# Side-chain recognition between a nanobody and a DUF1433 protein

The target is a DUF1433 domain-containing protein from Bacillota.

Target sequence: MNTNSDNYDEGTIKKAKETVESYIRNNYQNIKAVEFEDGDFSSPMGGLMIEGTVNGKAGFSADIDDKTFQVGSFGEKKGFPELKEECKEKICDY

Starting nanobody, numbered sequentially along the chain: EVQLVESGGGLVQPGGSLTLSCAASGFSIHHYVMAWYRQAPGKKRELVAGIDSRGRTKYMDSVKGRFTISRDNAKNSVYLQMNSLRAEDTAVYYCAAGYFWLPGFDDSDNYWGQGTLVTVSS

Backbone model:
């Protein structure tokens, strides 16, 4: 019984969300809260698309590989916190 | 200040090759999707190729097998190898960093270079 309307099961979506939260918290400063939107999780790149907000106001979108669960694309909307200094010239582990 | 500077454009005969380069300064490309767009006179600007932070690539159908995008994060640069060039490839080519296939973003959200002209003419 699949309750999701997308091509992905609930466990895969949960893992993608956890990965995105880890990416955000390990790479950006001042993350108080991360919230996710439900919806169509299909990505034009063939993986998962995860959208949400941080700190109740700053939006993001992420494209996640559905086999390796690595973040391929990450979009920061206006007001998103800044990268940690050590993560400006590398992607910090997540 | 953020800059993307393209180079390598020029005049080439059909069937020829060119390599475009894009050097980024003022930011690190590590976190960004990097892309090449082109705009021919009187046409809309169109995505040619993109490469994400993991090295996954996407190409428009008409250039698959002929063009190769690559990135060198240590040099903060991205490249477009263009082979088997055709007259229809004539355009100004733009390097871009940003959010190309993510919902909620448009072209104004990207960083853009000034463009480099490629002319394919017999």
């Amino acid at each position: 019984m699949n309750t999701n309307s997308d091509n992905y099961d609930e466990g895969t979506i949960k893992k993608a969300k956890e990965t995105v939260e880890s990416y955000i918290r390990n790479n950006y400063q001042n993350i108080k809260a991360v919230e996710f939107e439900d919806g169509d999780f299909s990505s034009p790149m063939g993986g998962l698309m995860i959208e949400g907000t941080v700190n109740g106001k700053a939006g993001f979108s992420a494209d996640i590989d559905d086999k390796t669960f690595q973040v391929g694309s990450f979009g920061e909307k206006k007001g998103f916190p800044e990268l940690k200094e050590e993560c400006k010239e590398k992607i910090c582990d997540y | 200040e953020v800059q993307l500077v393209e180079s390598g454009g020029g005049l080439v005969q059909p069937g020829g090759s060119l390599t475009l380069s894009c050097a980024a300064s003022g930011f690190s490309i590590h976190h960004y999707v990097m892309a090449w767009y082109r705009q021919a006179p009187g046409k809309k600007r169109e995505l040619v190729a993109g490469i994400d932070s993991r090295g996954r690539t996407k190409y428009m159908d008409s250039v698959k097998g002929r063009f190769t995008i690559s990135r060198d994060n240590a040099k903060n640069s991205v490249y477009l190898q263009m082979n088997s060039l055709r007259a229809e490839d004539t355009a100004v080519y733009y390097c871009a960093a940003g959010y190309f296939w993510l919902p909620g973003f448009d072209d104004s959200d990207n960083y853009w270079g000034q463009g480099t002209l490629v002319t394919v003419s017999s």

All structures and outcomes described here come from computation, and none has been measured in an experiment.

1. The starting design is the first template, the best binder so far. R56D reverses the charge of a CDR2 arginine that touches target M45 and forms a salt bridge with target D63. Carrying R56D, the binder is predicted to match the template. D56 lies near the like-charged target D65, and binder R54 loses its salt bridge to that residue, so these ion pairs seem to contribute little.

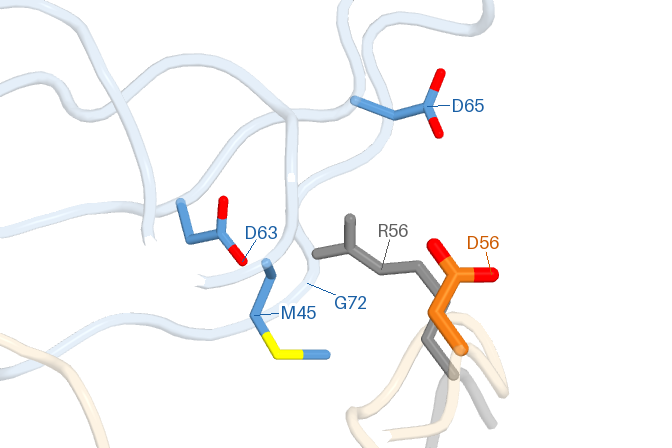
R56D beside target M45, D63 and D65, with the old side chain gray, the new one orange and target residues blue. Here and below, any dashes link polar atoms that lie close in one sampled model; the text follows the consensus of the predictions, so the two can differ.

2. V33Q puts an amide in place of a CDR1 valine resting against target S73, a strand residue. With this mutation, the template is matched in predicted binding. Q33 keeps the contact and adds a hydrogen bond to S73, which may only repay the cost of taking the amide out of water.

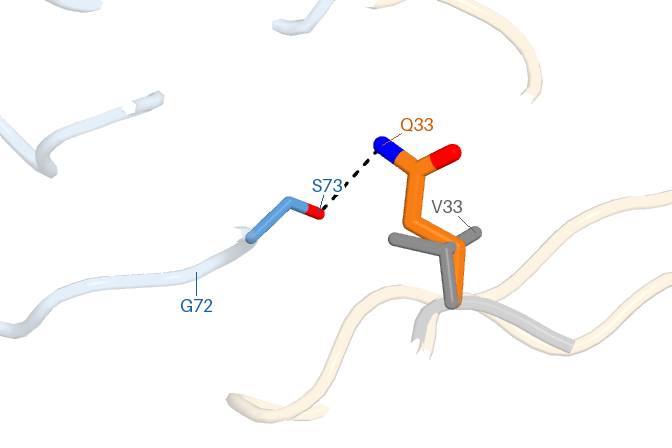
V33Q beside target G72 and S73.

3. P103G removes a CDR3 proline that touches target M49 and E51 and hydrogen-bonds through its backbone to target S61. When it is applied, predicted binding goes down. The variant cannot be placed reliably on the target, but glycine plausibly both gives up the ring's contacts and loosens the loop.

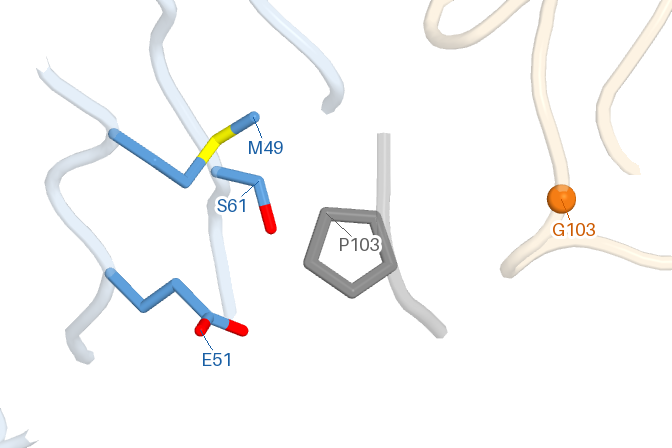
P103G laid onto the template's pose, with target M49, E51 and S61.

4. W101R and F105A replace two CDR3 aromatics. W101 touches target P44 and M45 and hydrogen-bonds to S73, while F105 lies along target G75, E76 and K77. Carrying both, the binder forms a far weaker predicted interaction than the template. No dependable pose emerges. Lost aromatic surface is a likely cause, though neither mutation can be singled out.

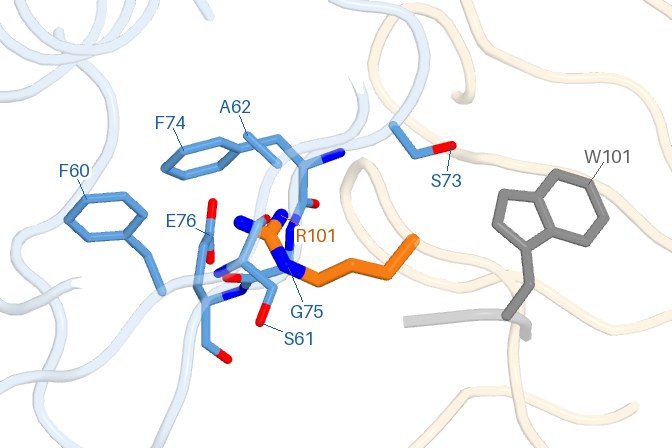
W101R laid onto the template's pose, near target S61, S73 and F74.

5. W101F puts a smaller ring where the binder's tryptophan meets target P44, M45 and S73. The template is expected to be equalled as a binder. F101 still touches P44 and M45 but cannot hydrogen-bond to S73, while binder R54 leaves target D65 and binder Y99 leaves target F74. The indole's hydrogen bond appears dispensable when an aromatic ring remains.

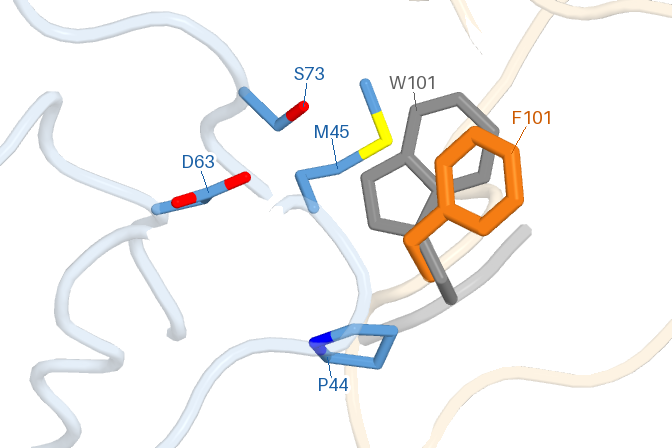
W101F among target P44, M45, D63 and S73.

6. F105E substitutes an acid for the binder ring that covers target G75, E76 and K77. With this change, computed binding falls. The model yields no trustworthy arrangement, so new contacts are unknown. This stretch probably suits a broad nonpolar face better than a carboxylate, despite the nearby lysine.

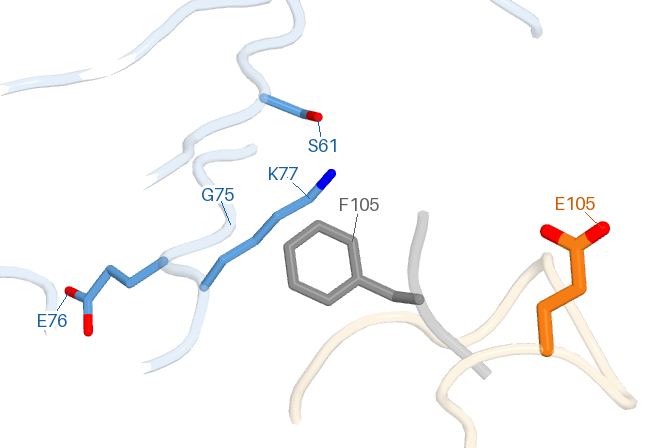
F105E laid onto the template's pose, with target G75, E76 and K77.

7. V33D places a short acid where the binder's valine touches target S73. Carrying V33D, the binder forms a stronger predicted interaction and becomes the template. D33 hydrogen-bonds to S73, and binder K58 to the backbone of target P44. Binder D52 is no longer close to target D63, although binder R54 loses target D65. Since glutamine also bonds to S73 without benefit, the gain may reflect aspartate's charge, its shorter reach or these surrounding shifts.

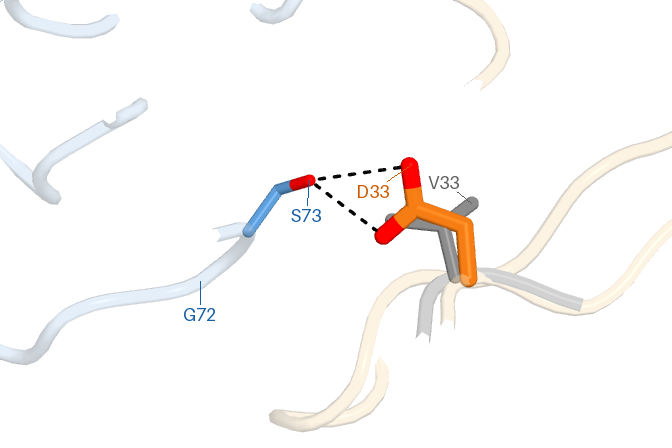
V33D beside target G72 and S73.

8. S28Q and H30K alter CDR1, where S28 touches target E89, and H30 lies against target E89 and K90 and hydrogen-bonds to the E89 backbone. Against this pair, the template remains by far the better predicted binder. Q28 only grazes E89, and K30 meets target I91 instead. Binder H31 shifts toward target V71, losing L83 and its hydrogen bonds to the C87 and K90 backbone. That displacement may explain the loss, but it cannot be assigned to either mutation.

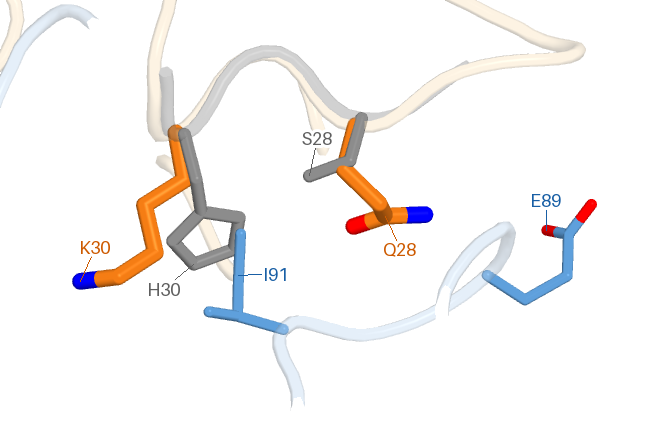
S28Q and H30K near target E89 and I91, with the old binder laid onto the new pose.

9. D52N neutralizes a CDR2 aspartate that sits against target G72. When it is applied, predicted binding stays flat, and the template keeps D52. N52 holds the same contact, while binder K58 and W101 both lose target P44. D52 is not close to target D63 in this template, so there may be little repulsion to relieve.

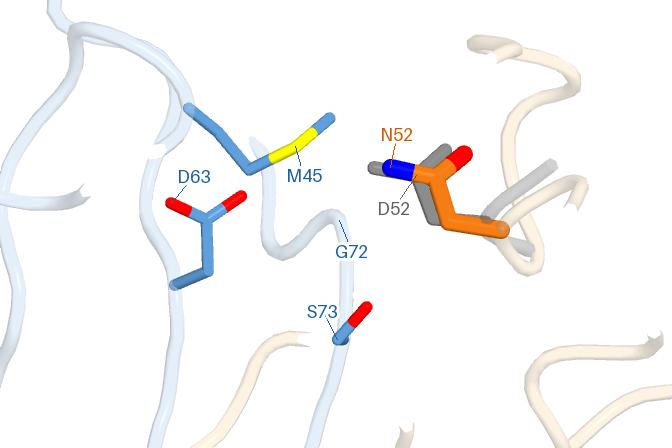
D52N with target M45, D63, G72 and S73.

10. S53F enlarges a CDR2 serine whose side chain and backbone both hydrogen-bond to the backbone of target G72. Carrying S53F, the binder is modelled to bind about as well as the template. F53 keeps the backbone bond and touches target Y23, G72, S73, F74 and I91, and binder R54 regains its salt bridge to target D65. Loss of the hydroxyl's bond and the return of binder D52 toward target D63 may offset these additions.

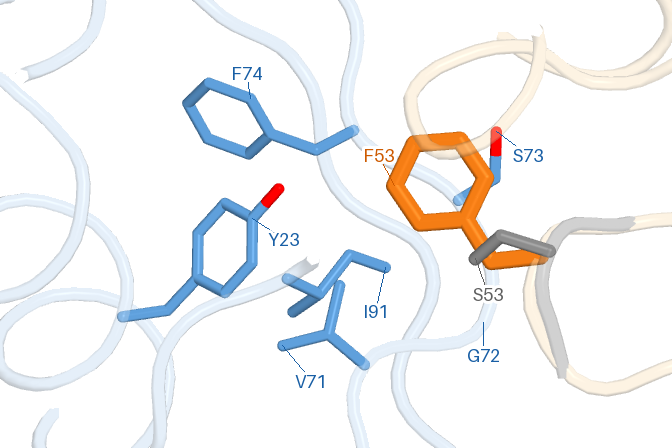
S53F among target Y23, G72, S73, F74 and I91.

11. D52S and L102F change the binder aspartate beside target G72 and a CDR3 leucine seated among target M49, S61, A62, S73 and F74. The template is predicted to remain the better binder. S52 makes only glancing contact, F102 trades target F74 for D63 and G75, and binder S53 loses its backbone pairing with G72. The ring may be too bulky for the site, but its effect is not separated from that of D52S.

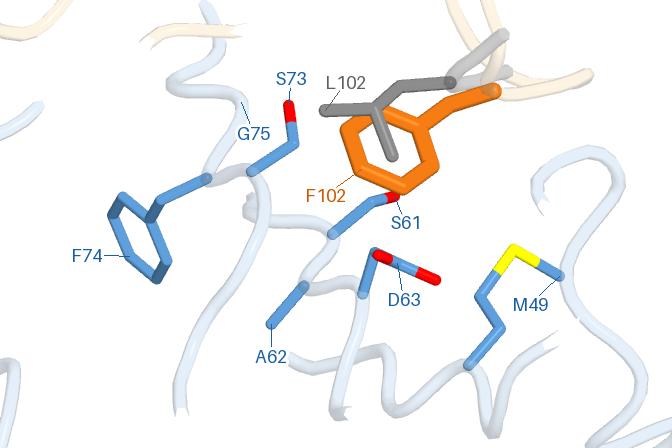
L102F among target M49, S61, A62, D63, S73, F74 and G75.

12. D33L replaces the binder aspartate that hydrogen-bonds to target S73 with a nonpolar side chain of similar shape. Once it is applied, modelled binding goes down. L33 touches S73 without bonding to it, and binder D52 again approaches target D63. The serine hydroxyl seems better served by a carboxylate than by a hydrocarbon.

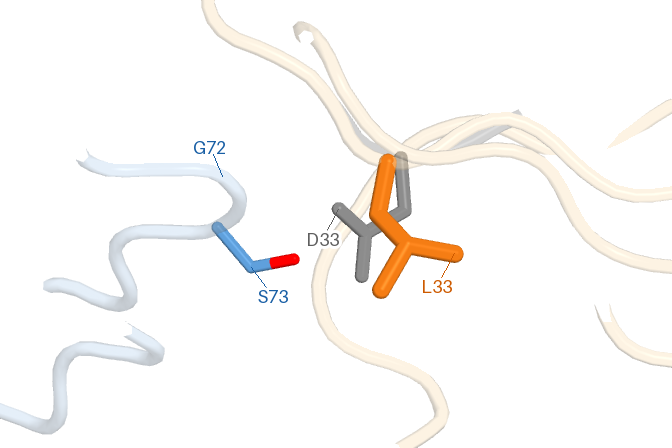
D33L beside target G72 and S73.

13. D33N removes the charge from the same partner of target S73 while keeping its size. Carrying D33N, the binder forms a weaker predicted interaction than the template. N33 still hydrogen-bonds to S73, but binder K58 loses its bond to target P44 and binder D52 nears target D63. Together with the glutamine variant, this suggests that the charge matters, either by strengthening the bond or by positioning neighbouring residues.

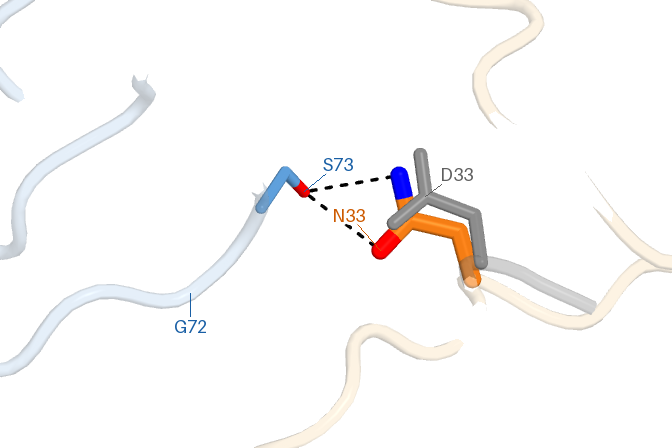
D33N beside target G72 and S73.

14. H30V and S53M make two polar binder positions hydrophobic. H30 touches target E89 and K90 and bonds to the E89 backbone, while S53 bonds to the backbone of target G72. The template is outperformed in predicted binding, and this variant replaces it. V30 keeps both contacts without the hydrogen bond. M53 retains the backbone pairing and spreads over target Y23, V71, G72, S73 and I91. Covering this patch plausibly helps, but neither mutation is tested alone, and phenylalanine covers similar ground without gain.

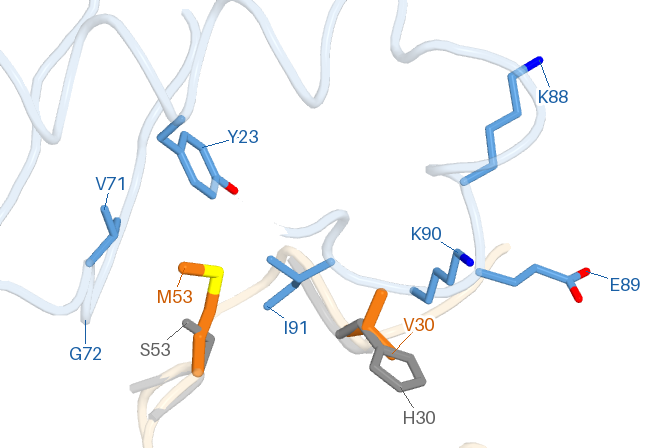
S53M and H30V with target Y23, V71, G72, E89, K90 and I91.

15. V30Y puts an aromatic ring where the binder's valine meets target E89 and K90. With it in place, predicted binding holds level. Y30 keeps those contacts and restores the hydrogen bond to the E89 backbone. Small gains and losses elsewhere may cancel, and the bond itself appears optional.

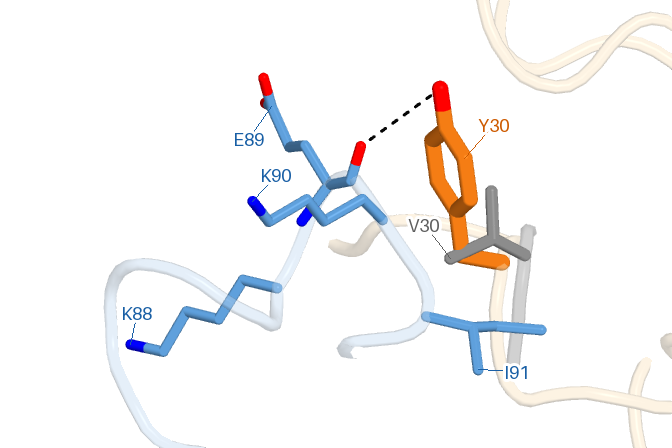
V30Y beside target K88, E89, K90 and I91.

16. M53R brings a charge to the binder position covering target Y23, V71, G72, S73 and I91. Carrying M53R, the binder is expected to equal the template. R53 lies against Y23 and hydrogen-bonds to it and to the G72 backbone, while binder H31 loses its own bond to Y23. New polar contacts may compensate for the reduced nonpolar cover.

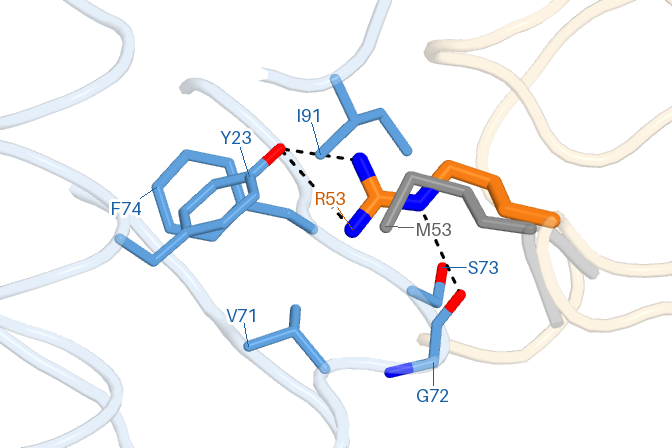
M53R among target Y23, V71, G72 and I91.

17. M53I sets a shorter, branched binder side chain on that same patch around target Y23 and G72. The template is matched in computed binding. I53 keeps target V71, I91 and the backbone pairing with G72 but no longer reaches Y23 or S73, suggesting that full coverage is unnecessary.

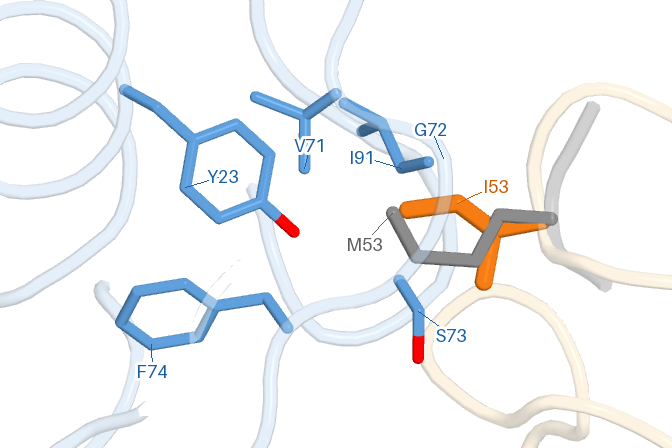
M53I among target Y23, V71, G72, S73 and I91.

18. V30I adds a carbon to the binder valine lying against target E89 and K90. When it is applied, predicted binding stays about the same. I30 touches target K90 and I91, while binder H31 loses its bond to target Y23 and binder M53 loses target V71. The position seems to tolerate uncharged side chains of several sizes.

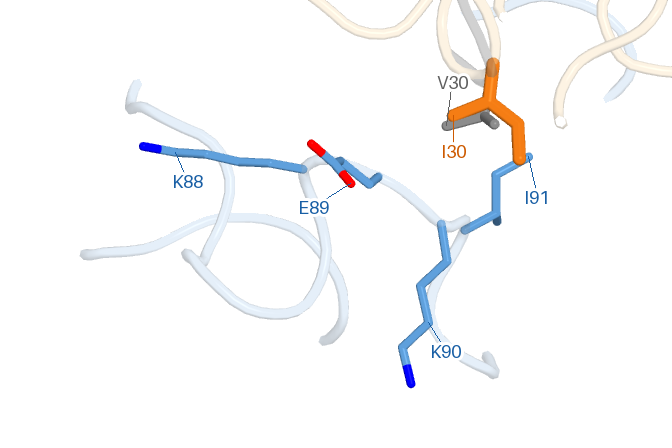
V30I beside target E89, K90 and I91.

19. D52N is now made in the template bearing V30, D33 and M53, where binder D52 touches target G72 and lies near target D63. Carrying D52N, the binder forms a stronger predicted interaction and becomes the template. N52 keeps the G72 contact, binder L102 reaches D63, and binder R56 exchanges its D63 salt bridge for a hydrogen bond to the backbone of target M45. Relief of charge repulsion is the likely reason, which would also explain the level result in variant 9, where the acids are already apart.

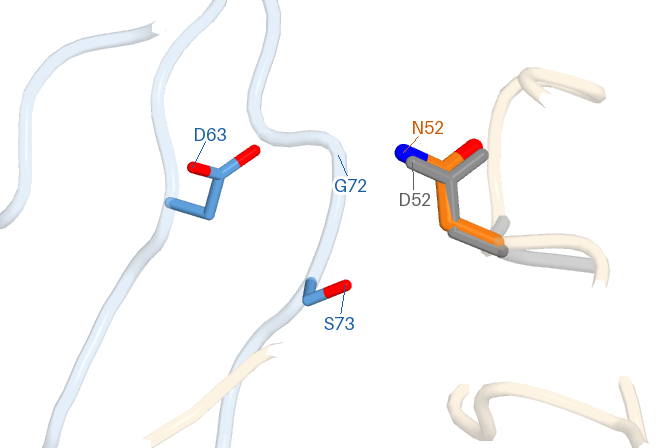
D52N with target D63, G72 and S73.

The best design is variant 19, which carries H30V, V33D, D52N and S53M. Its interface is modelled with confidence, and it is predicted to bind far better than the starting nanobody.

Final sequence: EVQLVESGGGLVQPGGSLTLSCAASGFSIVHYDMAWYRQAPGKKRELVAGINMRGRTKYMDSVKGRFTISRDNAKNSVYLQMNSLRAEDTAVYYCAAGYFWLPGFDDSDNYWGQGTLVTVSS

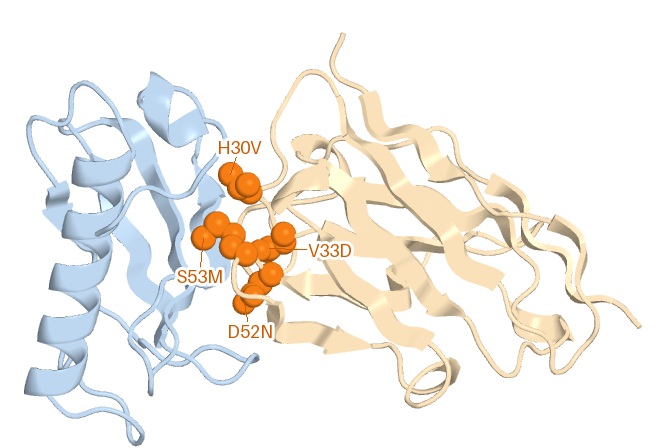
The final complex, with the target pale blue, the binder pale orange and the side chains that differ from the start as orange spheres.

Against this target, the predictions favor a binder that covers the strands around target S61 and S73 with a hydrophobic CDR3. This means an aromatic ring at binder position 101, leucine at 102, proline at 103 and phenylalanine at 105. In CDR1 they favor aspartate at 33, facing target S73, and an H31 that stays bonded to the backbone of target C87 and K90. In CDR2 they favor neutral asparagine at 52 when that position lies near target D63. Valine at binder position 30 and methionine at 53 help as a pair, although tyrosine or isoleucine at 30, or isoleucine or arginine at 53, serves about as well.

The predictions disfavor glycine at binder position 103, glutamate at 105, and leucine or asparagine in place of D33. They also disfavor D52S with L102F and, more strongly, W101R with F105A and S28Q with H30K. An extra hydrogen bond or salt bridge does not by itself promise stronger predicted binding, and the value of a charge appears to depend on its neighbours in the particular template.